Interviewer: The target is phage protein U from Hyphomicrobiales, possibly a single domain of it: MSTLISVGAAPLRLIGLNPQRLSHQSETRLPGRATFTGMDYQATGRGERLARIEVLTLPHVFGGLDALGWLEAHHLNQDPVTYFRLEANYLGRLLGQVVIRELYVDEERLHPFTGRGRMLTAELGLVFV

The starting minibinder is: MGKELIELYRKYLKGRGPREVDRLERLAEEIENAPEIDEDVVEEAFYVAVFLKGRLASKKAQDEANQAMLNFFNQVAAKANQ

Structure prediction before any mutation:
């Protein structure tokens, strides 16, 4: 079983809006201040925790447009939603609350009858809150 | 297996999504009673659980559902490792 993901009410699954790439990033914030001798750095605590998810579907074969609709709604509303992952060994992981800060959707190979892309990719930029 | 999650959905979704709650219950029973884990059944259970979560009207209900989903799938993982 491939890894399954939900972002809020949007399921990301093999048959549907299928995750292609997952990345997570965490950093300590080091705000610099300019001085006549250079930059000073001091740790001010945890920086942003970020995640990025790339997904793909062929809507006319695998569906997934309802999941995309949820992602669009969560992005528009900017409300925190839960990032949940089900590992290939079935272990559930509650990764935290996220806001979908960025959502990019590309549609390719437009269908002559529906006008919808026969191939759809999306990229989510998530910020943990 | 999964009874906490199913009872939670029945509590919060009165009159909404009863077919999907019944389906989740049957999928959970199939997972519990099968001699081996069927990946397609687990994937469908996950999909149905997420679908039902989208029907919950309050943040409190969604938070409870997220915890119950975690508990349910950890039970599935435990069975898979027997």
């Amino acid at each position: 079983m491939s890894t399954l993901i939900s972002v809020g009410a949007a399921p990301l699954r093999l048959i549907g809006l299928n995750p292609q790439r997952l990345s997570h990033q965490s950093e300590t914030r080091l705000p610099g201040r300019a001085t006549f001798t250079g930059m000073d750095y001091q740790a001010t605590g945890r920086g942003e925790r970020l995640a990025r998810i790339e997904v793909l579907t062929l809507p006319h074969v695998f569906g997934g447009l309802d999941a995309l609709g949820w992602l669009e709604a969560h992005h528009l509303n900017q409300d925190p939603v839960t990032y949940f992952r089900l590992e290939a060994n079935y272990l559930g992981r509650l990764l935290g609350q996220v806001v979908i800060r960025e959502l990019y959707v590309d549609e390719e190979r437009l269908h002559p009858f529906t006008g919808r892309g026969r191939m759809l990719t999306a990229e989510l930029g998530l910020v943990f809150v | 297996m999964g009874k906490e999650l199913i009872e939670l959905y029945r509590k919060y979704l009165k009159g909404r999504g009863p077919r999907e709650v019944d389906r989740l219950e049957r999928l959970a029973e199939e997972i519990e009673n099968a001699p081996e884990i069927d990946e397609d059944v687990v994937e469908e259970a996950f999909y149905v659980a997420v679908f039902l979560k989208g029907r919950l009207a309050s943040k409190k209900a969604q938070d409870e559902a997220n915890q119950a989903m975690l508990n349910f799938f950890n039970q599935v993982a435990a069975k898979a490792n027997q």

Where do they meet?

Designer: Mostly on the target's strands. Binder helix 3 lies over target Leu4, Ile5, Ser6 and Pro11, while helix 4 covers target Thr82, Phe84, Tyr90 and Leu94. All structures and outcomes here are computed, and none has been checked by experiment.

Interviewer: The first step is Y47W/V50F, in helix 3. What happens?

Designer: The predicted effect is strongly negative. In the parent, our best design so far, binder Tyr47 rests on target Pro11 and Arg13, and Val50 on Ser6, Ala9 and Pro11. With both enlarged, no reliable binding mode emerges. Crowding around Pro11 is plausible, though either change could be responsible.

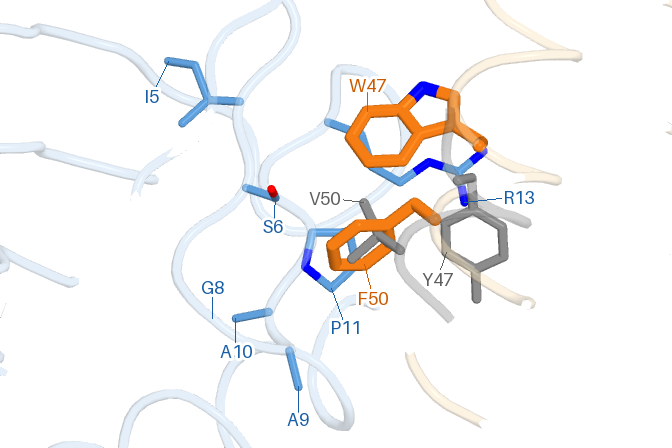
Y47W/V50F near target Ser6, Ala9, Pro11 and Arg13, with old side chains gray, new ones orange and target residues blue. Each close-up shows one of several predicted models, with close polar atoms joined by dashes; the text follows the consensus of the predictions, so the two can differ.

Interviewer: And G17Y, in a loop?

Designer: Its predicted effect is positive, so it joins the parent. Neither glycine nor tyrosine holds a contact with the target, leaving the gain unexplained by the interface. Tyrosine might make the binder's loop less flexible.

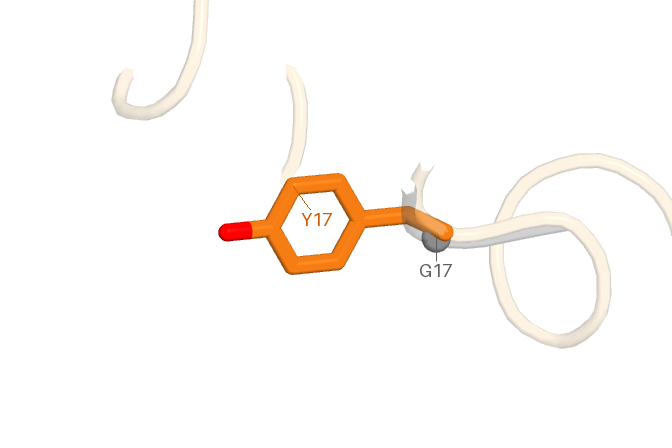
G17Y, with no target residue near enough to show.

Interviewer: What about R55N/N66K?

Designer: Sharply negative in the prediction, and the parent stays. Binder Arg55 only grazes target Trp70, whereas Asn66 hydrogen-bonds to Thr82 and lies against it and Leu94. The variant cannot be placed with confidence. I suspect the long, charged lysine suits that spot poorly, but the changes come together.

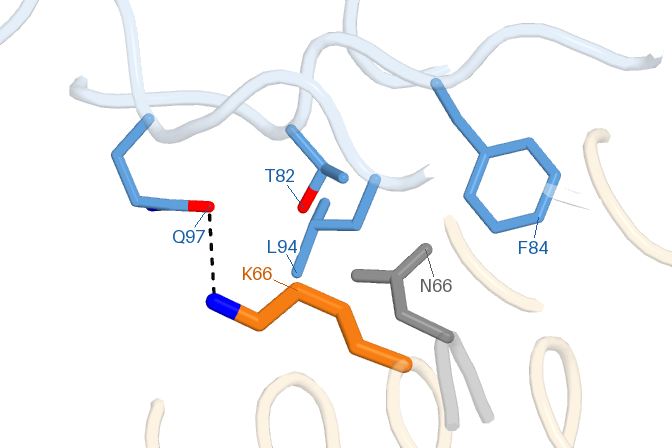
N66K beside target Thr82, Phe84, Leu94 and Gln97.

Interviewer: How does F46W/N66D fare?

Designer: The predicted effect is strongly positive, and both are carried forward. In helix 3, binder Trp46 keeps phenylalanine's contacts with target Leu4, Ile5 and Leu86, and trades Ser6 and Phe84 for Pro11 and Arg13. In helix 4, Asp66 retains the hydrogen bond to Thr82 but leaves Leu94. Binder Lys53 loses a hydrogen bond to Ser6. The broader indole ring may cover these strands better, though aspartate could share the credit.

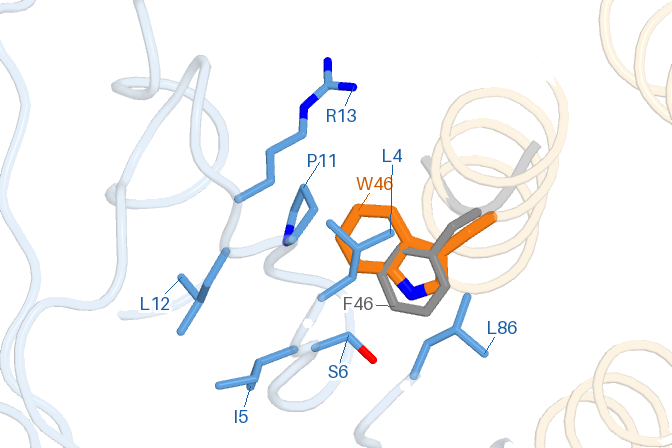
F46W among target Leu4, Ile5, Pro11, Arg13 and Leu86.

Interviewer: Next is R19K, in helix 2.

Designer: Neutral, by the prediction, so it is not kept. The positive charge remains, and neither side chain engages the target consistently.

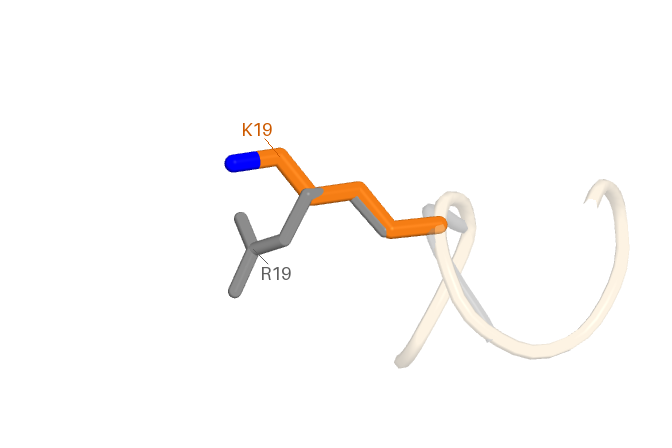
R19K, with no target residue in drawing range.

Interviewer: And D38S, in the loop before helix 3?

Designer: Again the predicted effect is neutral, and the parent stands. Aspartate has no lasting target contact, and serine merely brushes target Tyr90, apparently too lightly to matter.

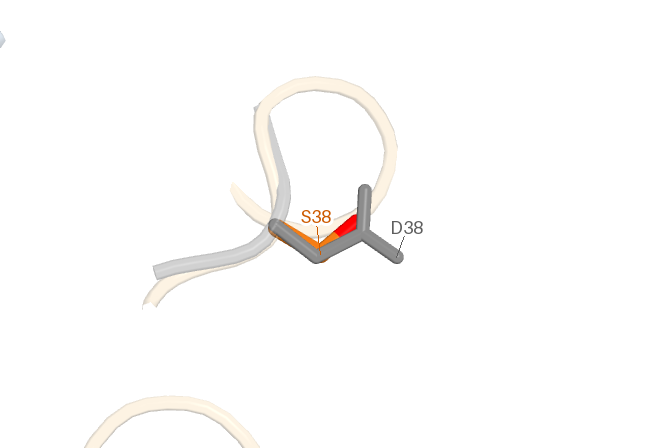
D38S, with no target residue close enough to appear.

Interviewer: What does P18E/D22E do?

Designer: It has a negative predicted effect and is dropped. Both helix 2 positions stay clear of the target before and after, so contacts offer no explanation. Proline may help start that helix, but that is a guess.

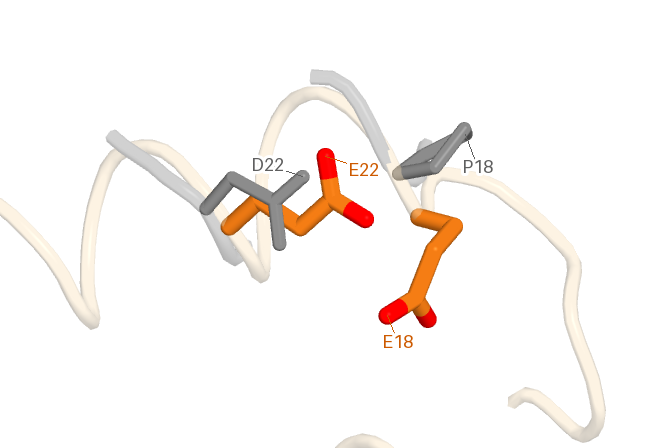
P18E/D22E, with no target residue near enough to draw.

Interviewer: Then Y47L/R55N?

Designer: The prediction is negative here too. Binder Leu47 still meets target Pro11 and Arg13, but Asn55 gives up arginine's faint touch on Trp70, and Lys53 loses its hydrogen bond to the Gly8 backbone. A flat ring may suit proline and arginine better than leucine does, although this pair cannot establish that. The parent keeps Tyr47 and Arg55.

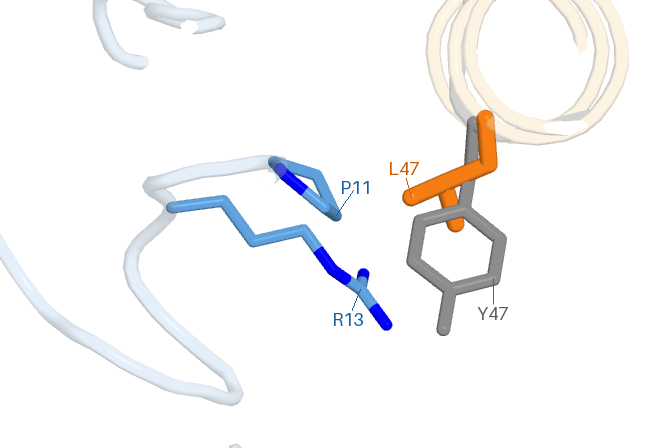
Y47L next to target Pro11 and Arg13.

Interviewer: How about V50I/R55K?

Designer: The predicted effect is neutral, and neither is adopted. Binder Ile50 sits on target Ser6, Ala9 and Pro11 just as valine does, so an extra methyl group seems to fit. Lys55 lets go of Trp70 at no evident cost.

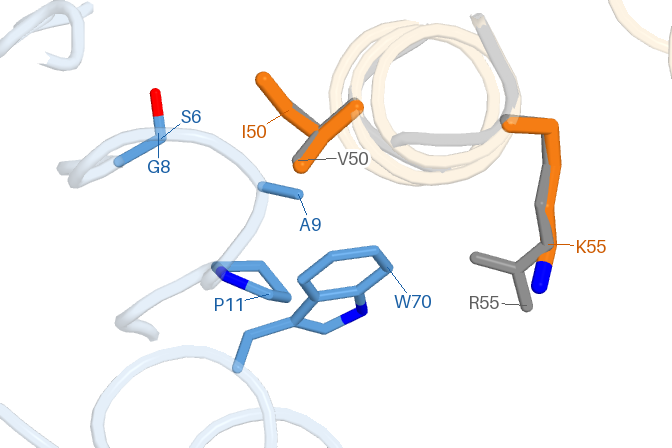
V50I/R55K with target Ser6, Ala9, Pro11 and Trp70.

Interviewer: What comes of G54L, in helix 3?

Designer: A large negative predicted effect, so glycine stays. Binder Gly54 just skims target Ala9 and Trp70, and with leucine there is no dependable docked structure. The helix probably passes too close to leave room for that side chain.

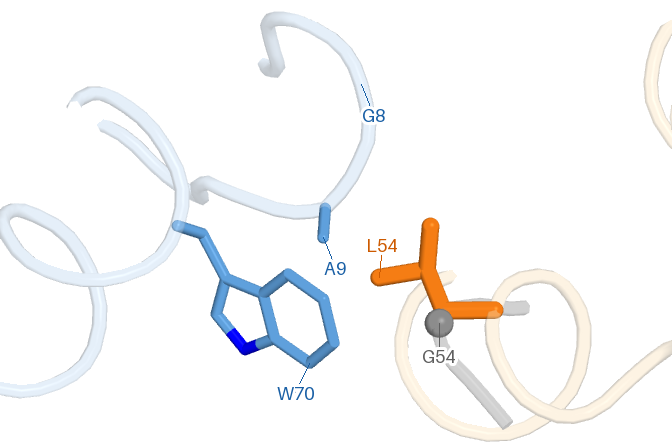
G54L near target Gly8, Ala9 and Trp70.

Interviewer: And E39K/R55A?

Designer: These come out neutral in the prediction and are left behind. Binder Lys39 lies against target Met1 and Tyr90 as glutamate does, but loses the hydrogen bond to the Met1 backbone. Ala55 has no lasting contact. Neither that bond nor the touch on Trp70 appears essential.

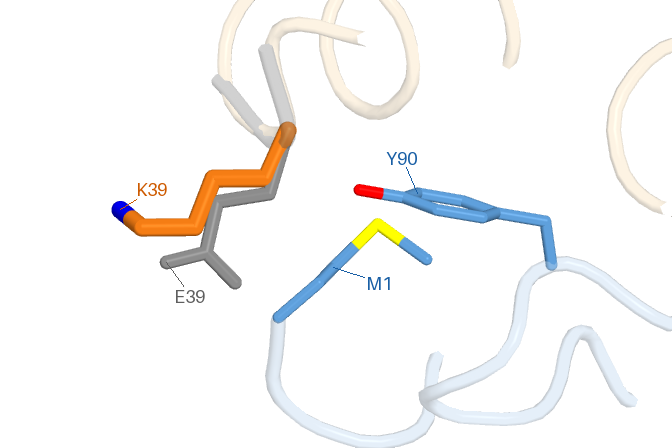
E39K beside target Met1 and Tyr90.

Interviewer: Now L70P/V76Y, both in helix 4.

Designer: Their predicted effect is heavily negative, and the parent is unchanged. Binder Leu70 covers target Gly92 and Leu94, whereas proline meets Phe84 instead. Tyr76 hardly reaches Tyr90, which valine sits against. Proline lacks the backbone NH a helix needs and may distort it, but the tyrosine could also contribute.

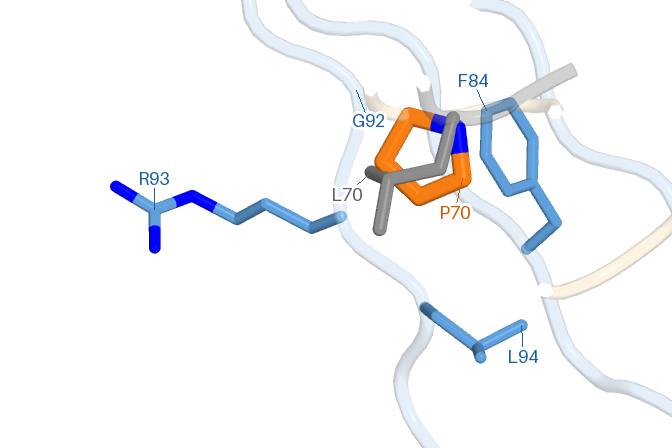
L70P among target Phe84, Gly92, Arg93 and Leu94.

Interviewer: What about F51Y/A77F?

Designer: The predicted effect is positive, and both enter the parent. Binder Ala77, in helix 4, touches only target Tyr90, while phenylalanine spreads across Asn89, Tyr90 and Leu91. Binder Leu70 also picks up Phe84. Position 51 stays off the target with either ring, so the added surface at 77 is the likelier cause, though it is not isolated.

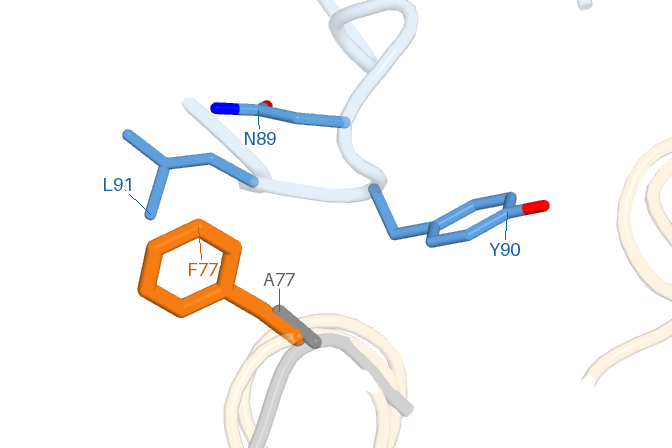
A77F against target Asn89, Tyr90 and Leu91.

Interviewer: How does E43D, in helix 3, turn out?

Designer: Strongly negative, as predicted effects go, so Glu43 remains. Aspartate preserves both the contact with target Leu4 and the salt bridge to Arg13. Binder Trp46 loses Arg13 and gains Ser6, Glu44 gains a salt bridge to Arg13, and Asp66 touches Leu94. The shorter acid may shift Arg13 away from the indole, but the contacts hardly explain so large a drop.

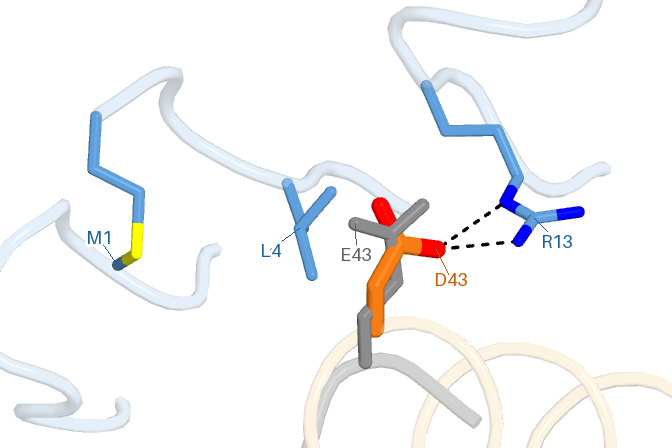
E43D with target Met1, Leu4 and Arg13.

Interviewer: And G54K/K59R?

Designer: The prediction shows a large negative effect, and both are discarded. In the parent, Gly54 lies near target Ala9 and Trp70, while Lys59, in helix 4, rests on Pro80 and hydrogen-bonds to Gln97. The variant has no trustworthy placement. Since leucine alone at 54 does the same, crowding there could suffice, leaving arginine's effect unknown.

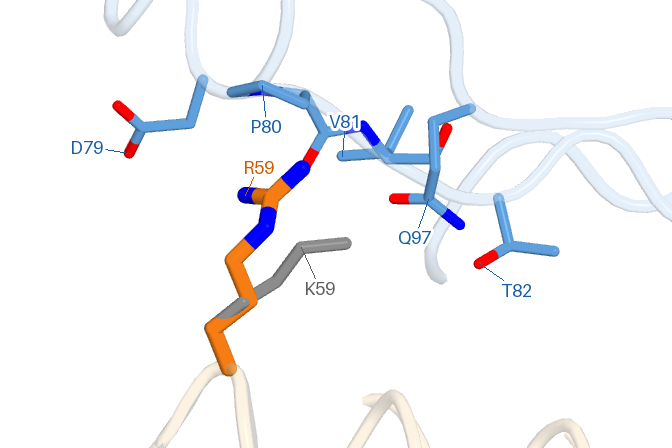
K59R, overlaid on the parent's pose, near target Pro80, Thr82 and Gln97.

Interviewer: What does E39D/F73H give?

Designer: A neutral predicted effect, so the parent holds. Binder Asp39 keeps glutamate's contacts with target Met1 and Tyr90 and adds a hydrogen bond to Tyr90. His73, in helix 4, touches Leu86 as phenylalanine does, plus Phe84. Extra contacts need not bring a net gain.

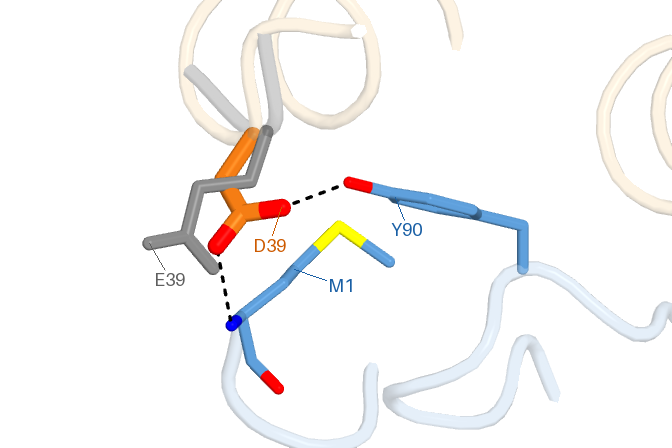
E39D alongside target Met1 and Tyr90.

Interviewer: And E43L/M69L?

Designer: The predicted effect is severely negative, and neither is kept. Binder Glu43 pairs with target Arg13 and touches Leu4, and Met69, in helix 4, leans on Phe84. With leucines, no convincing complex forms in the prediction. Leucine cannot make the salt bridge, and its branched shape may replace flexible methionine poorly. Either could matter.

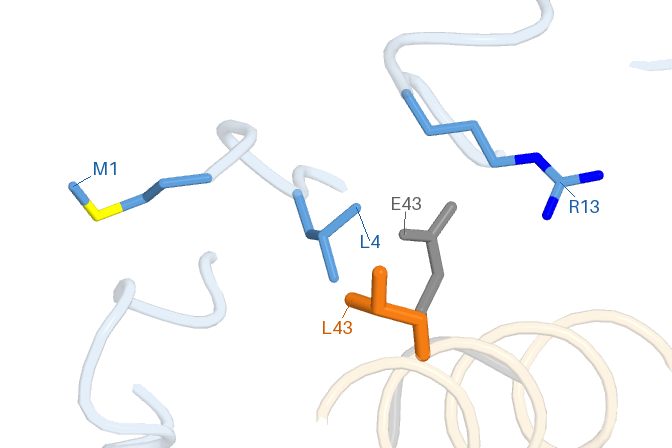
E43L near target Met1, Leu4 and Arg13.

Interviewer: Which design is best overall?

Designer: The one carrying G17Y/F46W/F51Y/N66D/A77F. It has a confidently modelled interface and a large predicted advantage over the start: MGKELIELYRKYLKGRYPREVDRLERLAEEIENAPEIDEDVVEEAWYVAVYLKGRLASKKAQDEADQAMLNFFNQVFAKANQ

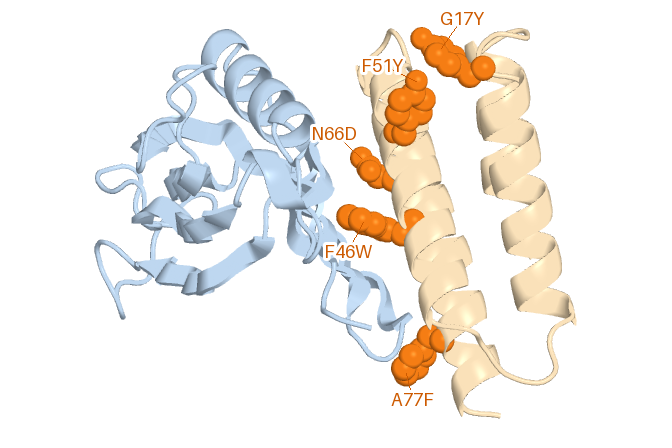
The whole final complex, with the target pale blue, the binder pale orange and side chains that differ from the start as orange spheres.

Interviewer: So what does this target want from a binder?

Designer: The predictions favor two helices laying aromatic and other hydrophobic side chains over its strands. On binder helix 3, that means tryptophan at 46 across target Leu4, Ile5, Pro11, Arg13 and Leu86, tyrosine at 47, and valine or isoleucine at 50. Glutamate at 43 pairs with Arg13, and glycine at 54 seems to allow a close approach.

On helix 4, they favor a short hydrogen-bonding residue at 66 for target Thr82, Met69 and Leu70 over Phe84, a ring at 73 for Leu86, and phenylalanine at 77 over Asn89, Tyr90 and Leu91. Several of these preferences rest on paired changes. Away from the interface, tyrosine at 17 is favored, while 19, 38, 39 and 55 look more forgiving.

The clearest things to avoid are bulk at 54 and a shorter acid at 43. With less certainty, the predictions also disfavor enlarging 47 and 50 together, leucine at 43, lysine at 66 and proline within helix 4.